# Nanobody substitutions against a Listeria helix-turn-helix protein

The target was a helix-turn-helix domain-containing protein from Listeria, possibly a single domain of the full protein. The site lay on its helices and adjoining loops, and mixed hydrophobic, polar and charged side chains.

Target sequence: MPKGEYEENFKKSLVTLYMQGVNVRYICKKYGVLRRELDQWIKQYAGEKLESTELNYILQLRELKKQKASLEKEINLLDEAIRLLQNS

Starting nanobody (VHH): QVQLQESGGGLVQAGGSLRLSCAASGRISSLNSMGWYRQAPGKERELVATIFSNGSINYADSVRGRFTIARDNAKNTVYLQMNSLNPEDTAVYYCNAGRFDESSDRFYDYWGQGTQVTVSS

The predicted pose of the binder on its target:
């Protein structure tokens, strides 16, 4: 895994969710992180809590970036399909 | 919707104790955290103590060892036992509750109206 793939505030956000009692399996699946990574961050950031405004901003921004990337993939697929039909 | 009602504030001499209470009502089964913040005049609101649904507790450094937070799940009430009070603890104390909604991935805050704590020298 590349170093610095996760920003500090994102790690703290997931630890905050864990502290709120959100299921670890849900966190890992929803945010695409490995269980051992989350366990490491839980230990590293134990006792830290982000305020709700900051937490929501961080998680929403990451979700929007994921949606953008997914849409870009769909656009690329459509572009390829159009190109193939036009050249056939 | 969650409603929070604080009680137990008042005037106390330095070195004294107070116990704050915050009763939660409404859709309380989904609350992930309850706790206390405080705001002195001209200062920003600051964390005092939070108890989380997983049993973890977080205290501000300025109150660690003097304040104790506890939750009574049967009464849906959180308490803040404040010992060894000093004038710097003078503030309005606000009850706070948090809820994370997995369907929307949003965190919601709920706040009480505040209760005044005044510590005289």
């Amino acid at each position: 895994m590349p170093k610095g793939e996760y920003e500090e505030n994102f790690k703290k956000s997931l630890v905050t969710l864990y502290m709120q009692g959100v299921n670890v399996r849900y966190i890992c699946k929803k945010y695409g992180v490995l269980r051992r990574e989350l366990d490491q961050w839980i230990k590293q950031y134990a006792g830290e809590k982000l305020e709700s405004t900051e937490l929501n901003y961080i998680l929403q921004l990451r979700e929007l970036k994921k949606q953008k990337a997914s849409l870009e993939k769909e656009i690329n697929l459509l572009d390829e399909a159009i190109r193939l039909l036009q050249n056939s | 919707q969650v409603q929070l009602q604080e009680s137990g504030g008042g005037l106390v001499q330095a070195g004294g104790s107070l116990r704050l209470s915050c009763a939660a009502s409404g859709r309380i089964s989904s609350l992930n955290s309850m706790g206390w913040y405080r705001q002195a005049p001209g200062k920003e609101r600051e964390l005092v103590a939070t108890i989380f649904s997983n049993g973890s507790i977080n205290y501000a450094d300025s109150v660690r060892g003097r304040f104790t937070i506890a939750r009574d799940n049967a009464k849906n009430t959180v308490y803040l036992q404040m010992n060894s009070l000093n004038p710097e603890d003078t503030a309005v104390y606000y009850c706070n509750a948090g809820r994370f909604d997995e369907s929307s991935d949003r965190f919601y805050d709920y706040w009480g109206q505040g209760t005044q704590v005044t510590v005289s020298s």

All structures and effects on binding were computed, and none was measured by experiment. Residues are numbered sequentially along each chain, without an antibody numbering scheme. The starting nanobody had no reliable placement on the target, and each candidate was built on and compared with the best design so far.

## Candidate 1: F52D + F107Q

F52D + F107Q was predicted to impair binding. It replaced aromatic rings in CDR2 and CDR3 with polar side chains. Neither parent nor variant docked convincingly, so contacts could not explain the decline.

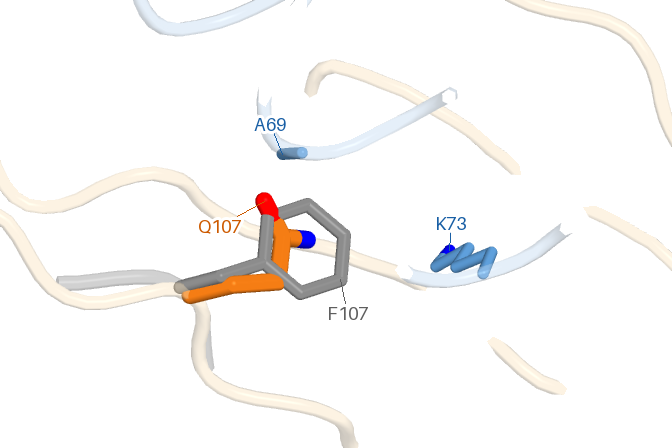
F107Q near target Ala69 and Lys73, with the old binder laid onto the new pose; in close-ups the old side chain is gray, the new one orange and target residues blue. Only one of the repeated predictions is pictured each time, with dashes for its possible hydrogen bonds; the text follows the consensus of the predictions, so the two can differ.

## Candidate 2: S53T

On this prediction, S53T made binding about the same. It added a methyl group in CDR2 while keeping the hydroxyl, and the nanobody's placement remained uncertain.

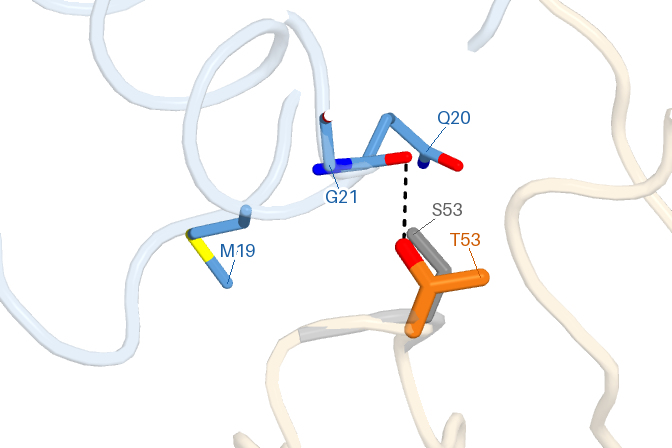
S53T with target Met19, Gln20 and Gly21.

## Candidate 3: F52S

The predicted binding outlook for F52S was strongly positive. The nanobody now had a well-defined pose, in which its CDR2 Ser52 only grazed target Gly21. Since serine added so little contact, the gain probably came from removing a ring that had kept CDR2 from settling against this target loop. F52S was carried forward.

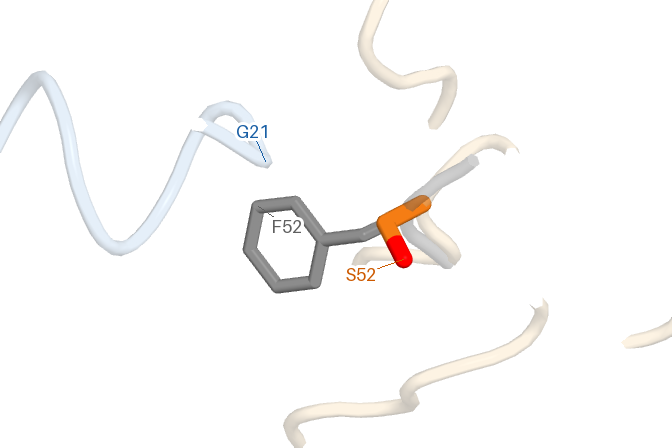
F52S with target Gly21, the old binder laid onto the new pose.

## Candidate 4: R106E + F107Y

The R106E + F107Y variant's predicted affinity was much lower than that of the best design so far. In CDR3, Arg106 had rested against target Asn56, which the shorter, oppositely charged glutamate hardly reached. Tyr107 kept the phenylalanine's packing on target Leu17, Gln20, Ser52 and Leu55 and its backbone hydrogen bond to Asn56, and added a hydrogen bond to Gln20. A backbone bond between binder Leu47 and target Gly47 disappeared. The pair did not separate the two effects.

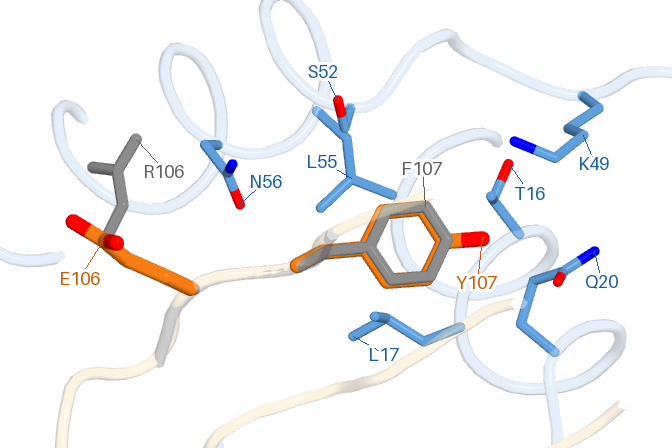
R106E + F107Y with target residues including Gln20, Leu55 and Asn56.

## Candidate 5: N54D + D105V

With N54D + D105V, modelled binding improved. Position 54 in CDR2 made no lasting contact in either form. In CDR3, Asp105 had formed a hydrogen bond to target Tyr26 and a salt bridge with Lys30. Val105 instead packed against target Glu63, and the backbones of both Val105 and binder Ser104 hydrogen-bonded to target Gln60.

This shift toward the Gln60 helix may have outweighed the losses, which also included binder Arg45's salt bridge with target Glu51 and backbone bonds to target Gly47 and Gln20. Neither substitution was tested alone, and both were carried forward.

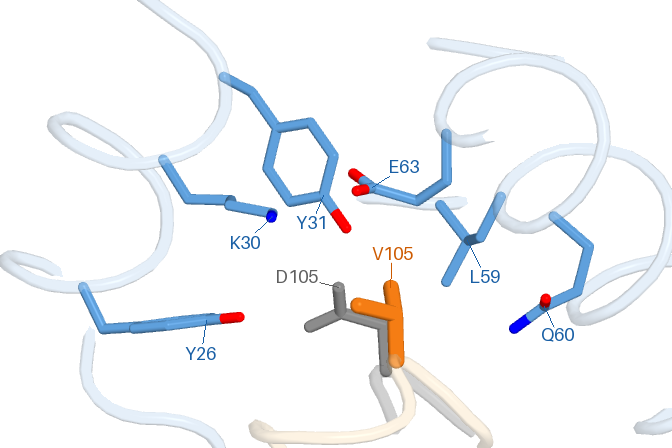
D105V with target residues including Tyr26, Lys30, Gln60 and Glu63.

## Candidate 6: N32R + F107S

N32R + F107S was predicted to impair binding severely. Asn32 in CDR1 had lain against target Gly21, and Phe107 against target Gln20, Ser52 and Leu55. The variant had no dependable pose. A long arginine might have crowded the loop, and serine could hardly replace the ring's surface; either could have been responsible.

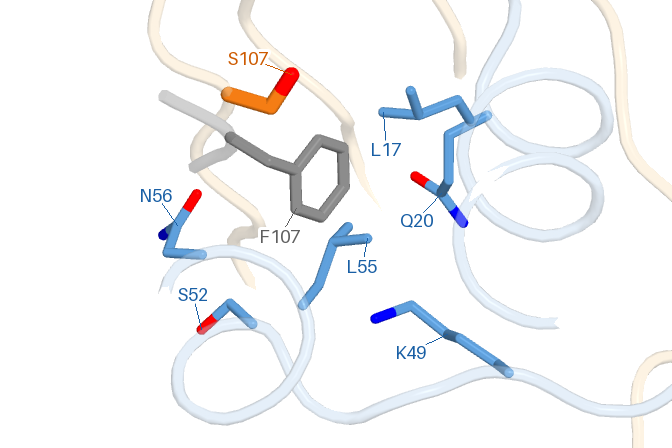
F107S with target residues including Gln20, Ser52 and Leu55, the variant laid onto the earlier design's pose.

## Candidate 7: A97N

On this prediction, A97N made binding far weaker. Ala97, at the base of CDR3, had only brushed target Gln20, yet asparagine left the docking uncertain. So faint a contact did not explain the result. The larger polar side chain may have disturbed the loop's own footing.

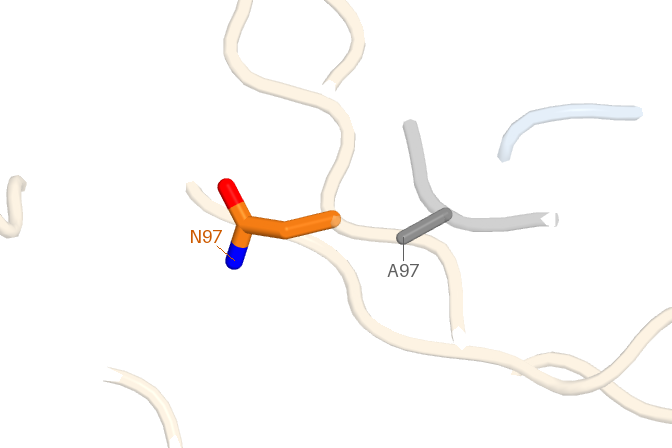
A97N, with no target residue close enough to be drawn.

## Candidate 8: N96A

The computed outlook for N96A was strongly negative. Asn96 in CDR3 had hydrogen-bonded to target Gln20. Alanine's side chain could not make that bond, and no reliable pose remained, suggesting that this pairing of amides helped anchor the nanobody.

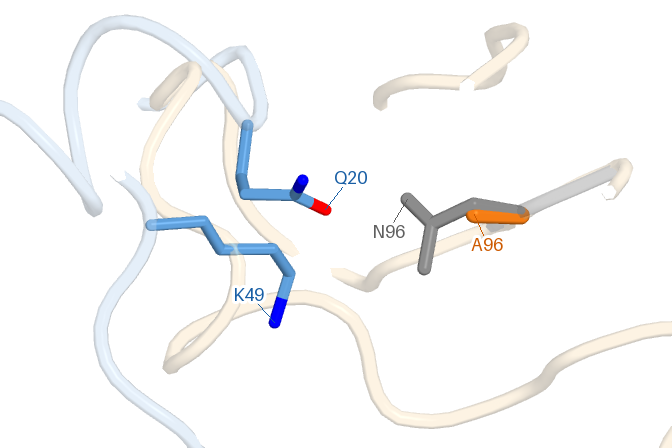
N96A with target Gln20 and Lys49, the variant laid onto the earlier design's pose.

## Candidate 9: E102S + F107L

The E102S + F107L variant's modelled affinity was far lower. In CDR3, Glu102 had packed against target Tyr26, and Phe107 against target Gln20, Ser52 and Leu55. Both replacements offered less surface, and the variant could not be placed with confidence. Their separate effects were unresolved.

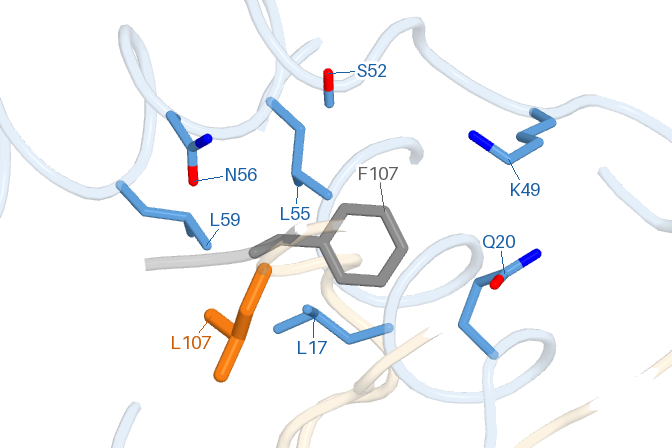
F107L with target residues including Gln20, Ser52 and Leu55, the variant laid onto the earlier design's pose.

## Candidate 10: N96S + F107L

With N96S + F107L, binding was expected to be badly compromised. Leu107 kept the phenylalanine's partners, but Ser96 lost the hydrogen bond to target Gln20. Binder Asn58 left target Met19 and binder Ser104 lost its bond to Gln60, while binder Val105 and Arg106 gained packing on target Leu59 and Asn56, respectively. As with N96A, a side chain too short to reach Gln20 was a plausible cause, although leucine may have contributed.

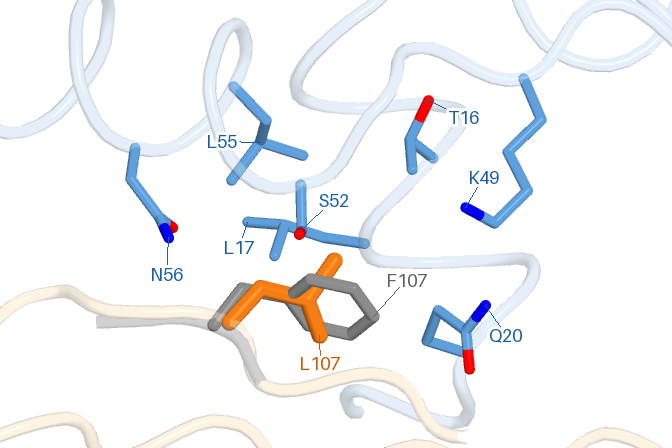
F107L with target residues including Gln20, Ser52, Leu55 and Asn56.

## Candidate 11: V105I

V105I did not appreciably move predicted binding. Isoleucine kept valine's packing on target Glu63 and backbone bond to Gln60, and binder Arg45 regained its salt bridge with target Glu51. Either branched hydrophobic residue seemed to fit, and Val105 stayed.

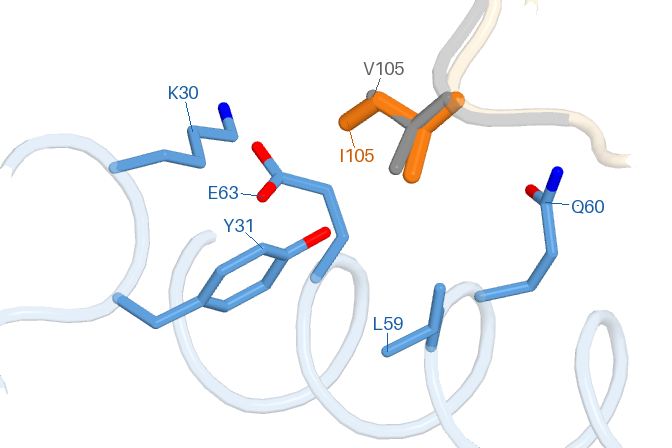
V105I with target residues including Leu59, Gln60 and Glu63.

## Candidate 12: F107Y

On this prediction, F107Y left binding essentially unchanged. The ring kept its packing, and its hydroxyl added hydrogen bonds to target Gln20 and Lys49, perhaps only repaying the cost of shedding water. This made R106E the likelier source of the loss in candidate 4, though the parent designs differed. Phe107 was retained.

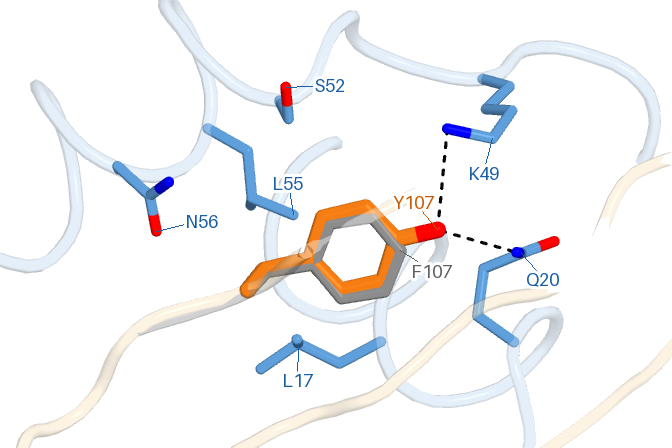
F107Y with target residues including Gln20, Lys49, Ser52 and Leu55.

## Candidate 13: D109R

The modelled outlook for D109R was strongly negative. Asp109 in CDR3 had formed a salt bridge with target Lys49 and a hydrogen bond to target Ser52, despite lying near acidic Glu51. With arginine, the docking became unreliable. A long, positive side chain beside Lys49 probably brought both repulsion and crowding.

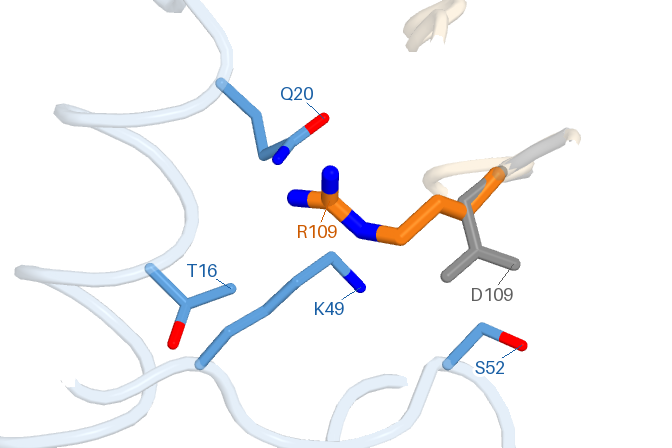
D109R with target Thr16, Gln20, Lys49 and Ser52, the variant laid onto the earlier design's pose.

## Candidate 14: E102F

The E102F variant's computed affinity was lower than that of the best design so far. Phenylalanine kept glutamate's packing on target Tyr26 and also reached Val22, but binder Asn58 lost contact with target Met19. The added bulk in CDR3 may have shifted the nanobody at the expense of CDR2.

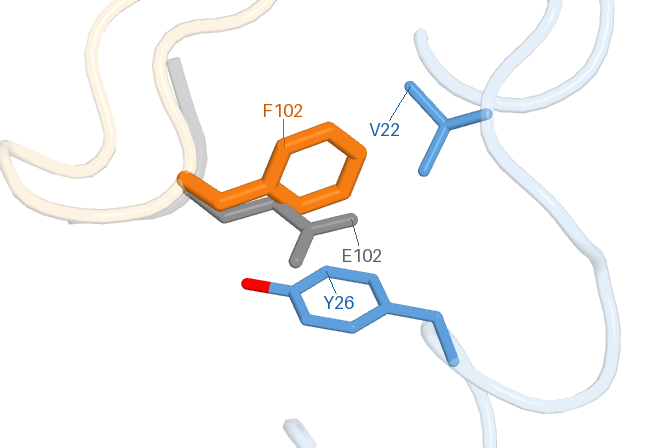
E102F with target Val22 and Tyr26.

## Candidate 15: F100W

With F100W, predicted binding was heavily compromised. Phe100 in CDR3 had sat against target Leu17, Val22 and Tyr26. Tryptophan kept these partners, reached Leu59 and hydrogen-bonded to Tyr26, while binder Val105 gained packing on Leu59 and Gln60. However, binder Asn58 left target Met19 and Ser104 lost its backbone bond to Gln60. The larger ring seemed to overfill this hydrophobic patch and displace other contacts.

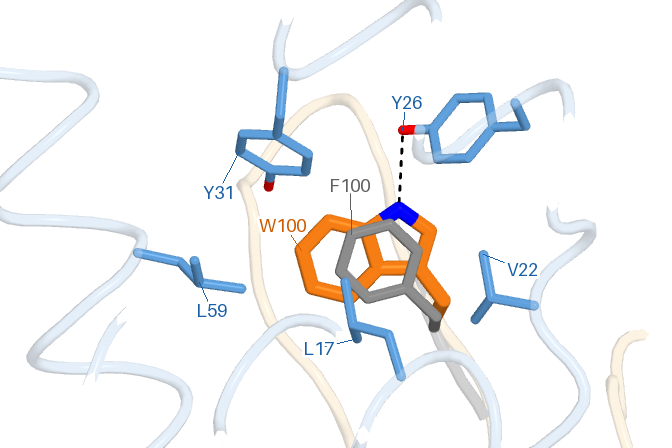
F100W with target Leu17, Val22, Tyr26, Tyr31 and Leu59.

## Candidate 16: N58Y + S104G

N58Y + S104G was predicted to impair binding sharply. Asn58 in CDR2 had packed against target Tyr18 and Met19, and the Ser104 backbone in CDR3 had bonded to target Gln60. The variant had no trustworthy pose. Tyrosine may have been too bulky, or glycine may have loosened the loop.

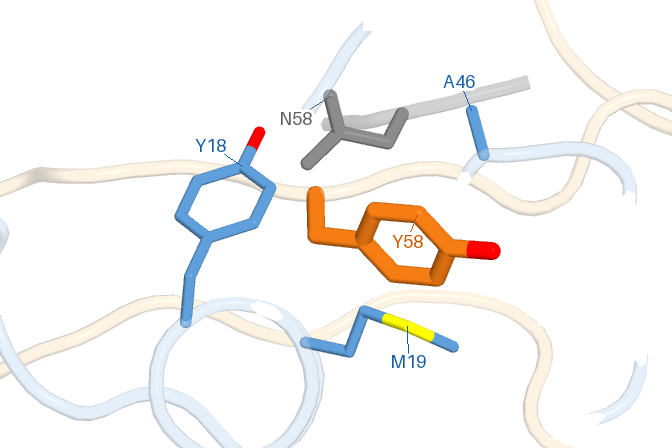
N58Y with target Tyr18, Met19 and Ala46.

## Candidate 17: N96Q

On this prediction, N96Q made little difference to binding. Unlike alanine and serine, glutamine preserved the hydrogen bond to target Gln20, supporting the need for an amide here. Binder Asp109 and Trp111 lost their contacts with target Lys49, though Asp109 also escaped the nearby negative charge of Glu51. Asn96 stayed.

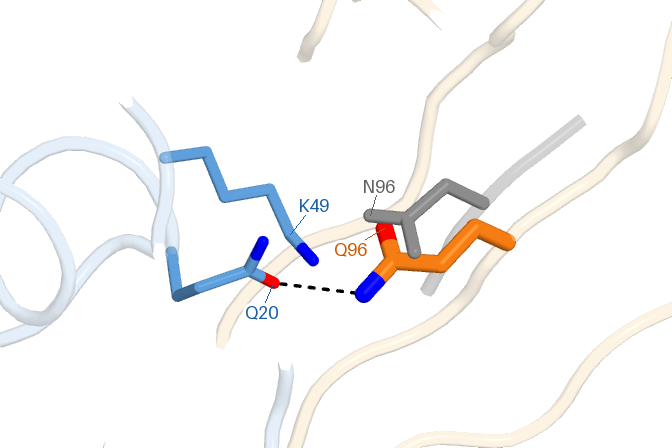
N96Q with target Gln20 and Lys49.

## Candidate 18: G98A

The predicted binding outlook for G98A was positive. Gly98 in CDR3 had scarcely met target Gln20, whereas alanine packed against it. Binder Asp109 also no longer lay close to target Glu51. The methyl group probably filled a small gap and may have stiffened the loop. G98A was carried forward.

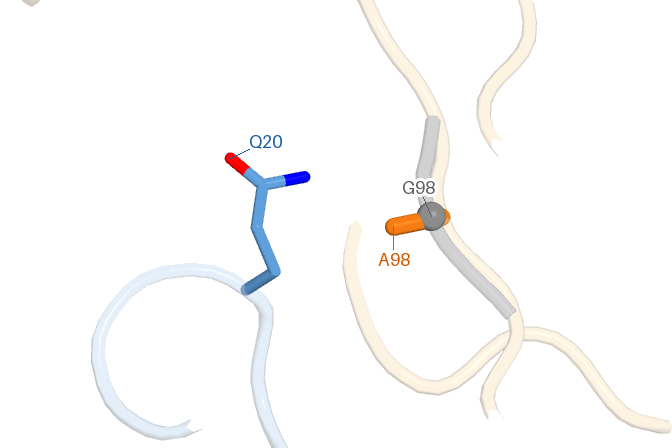
G98A with target Gln20.

## Candidate 19: S52R

The S52R variant's predicted affinity was lower. Where serine had grazed target Gly21, arginine packed on Tyr18 and Gly21, and binder Asn32 and Ser33 gained hydrogen bonds to target Gly21 and Gln20. In exchange, binder Thr50 and Asn58 lost their hold on target Met19, and Asn96 lost its bond to Gln20. Like the original phenylalanine, a large residue here seemed to hinder seating.

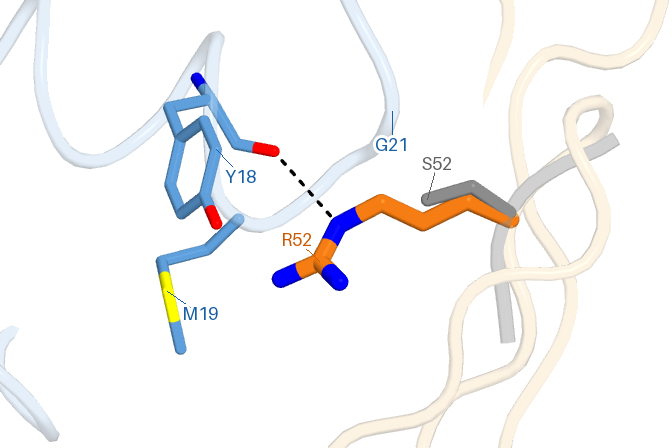
S52R with target Tyr18, Met19 and Gly21.

## The resulting design

The best design overall was candidate 18, carrying F52S + N54D + D105V + G98A. It had a confidently modelled interface and far better predicted binding than the start.

Final sequence: QVQLQESGGGLVQAGGSLRLSCAASGRISSLNSMGWYRQAPGKERELVATISSDGSINYADSVRGRFTIARDNAKNTVYLQMNSLNPEDTAVYYCNAARFDESSVRFYDYWGQGTQVTVSS

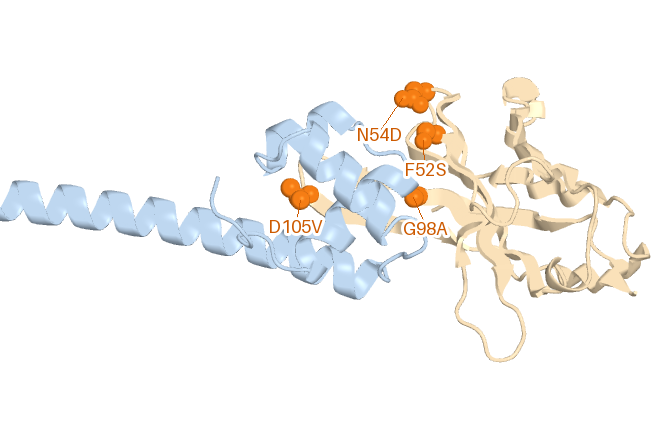
The whole final complex, with the target pale blue, the binder pale orange and side chains that differ from the start as orange spheres.

## What this target wants from a binder

The predictions favored an interface centered on target Gln20. Binder Ser33, Tyr37 and an amide at position 96 supplied hydrogen bonds, while Ala98 and Phe107 packed against it; tyrosine served about equally well at 107. A small serine at binder position 52 appeared to let Thr50 and Asn58 reach target Met19, with Asn32 against Gly21.

Elsewhere in CDR3, the models favored phenylalanine at 100 for target Leu17, Val22 and Tyr26, with Glu102 alongside. Valine or isoleucine suited 105, where the backbone joined that of Ser104 in bonding to target Gln60. Asp109 complemented target Lys49, although that salt bridge could be lost at little predicted cost.

The predictions disfavored bulk at binder position 52, enlargement at 97, 100 or 102, shortening at 96 and arginine at 109. With less certainty, they also disfavored glutamate at 106. Added local contacts repeatedly failed to help when the existing ones to target Met19, Gln20 or Gln60 were given up.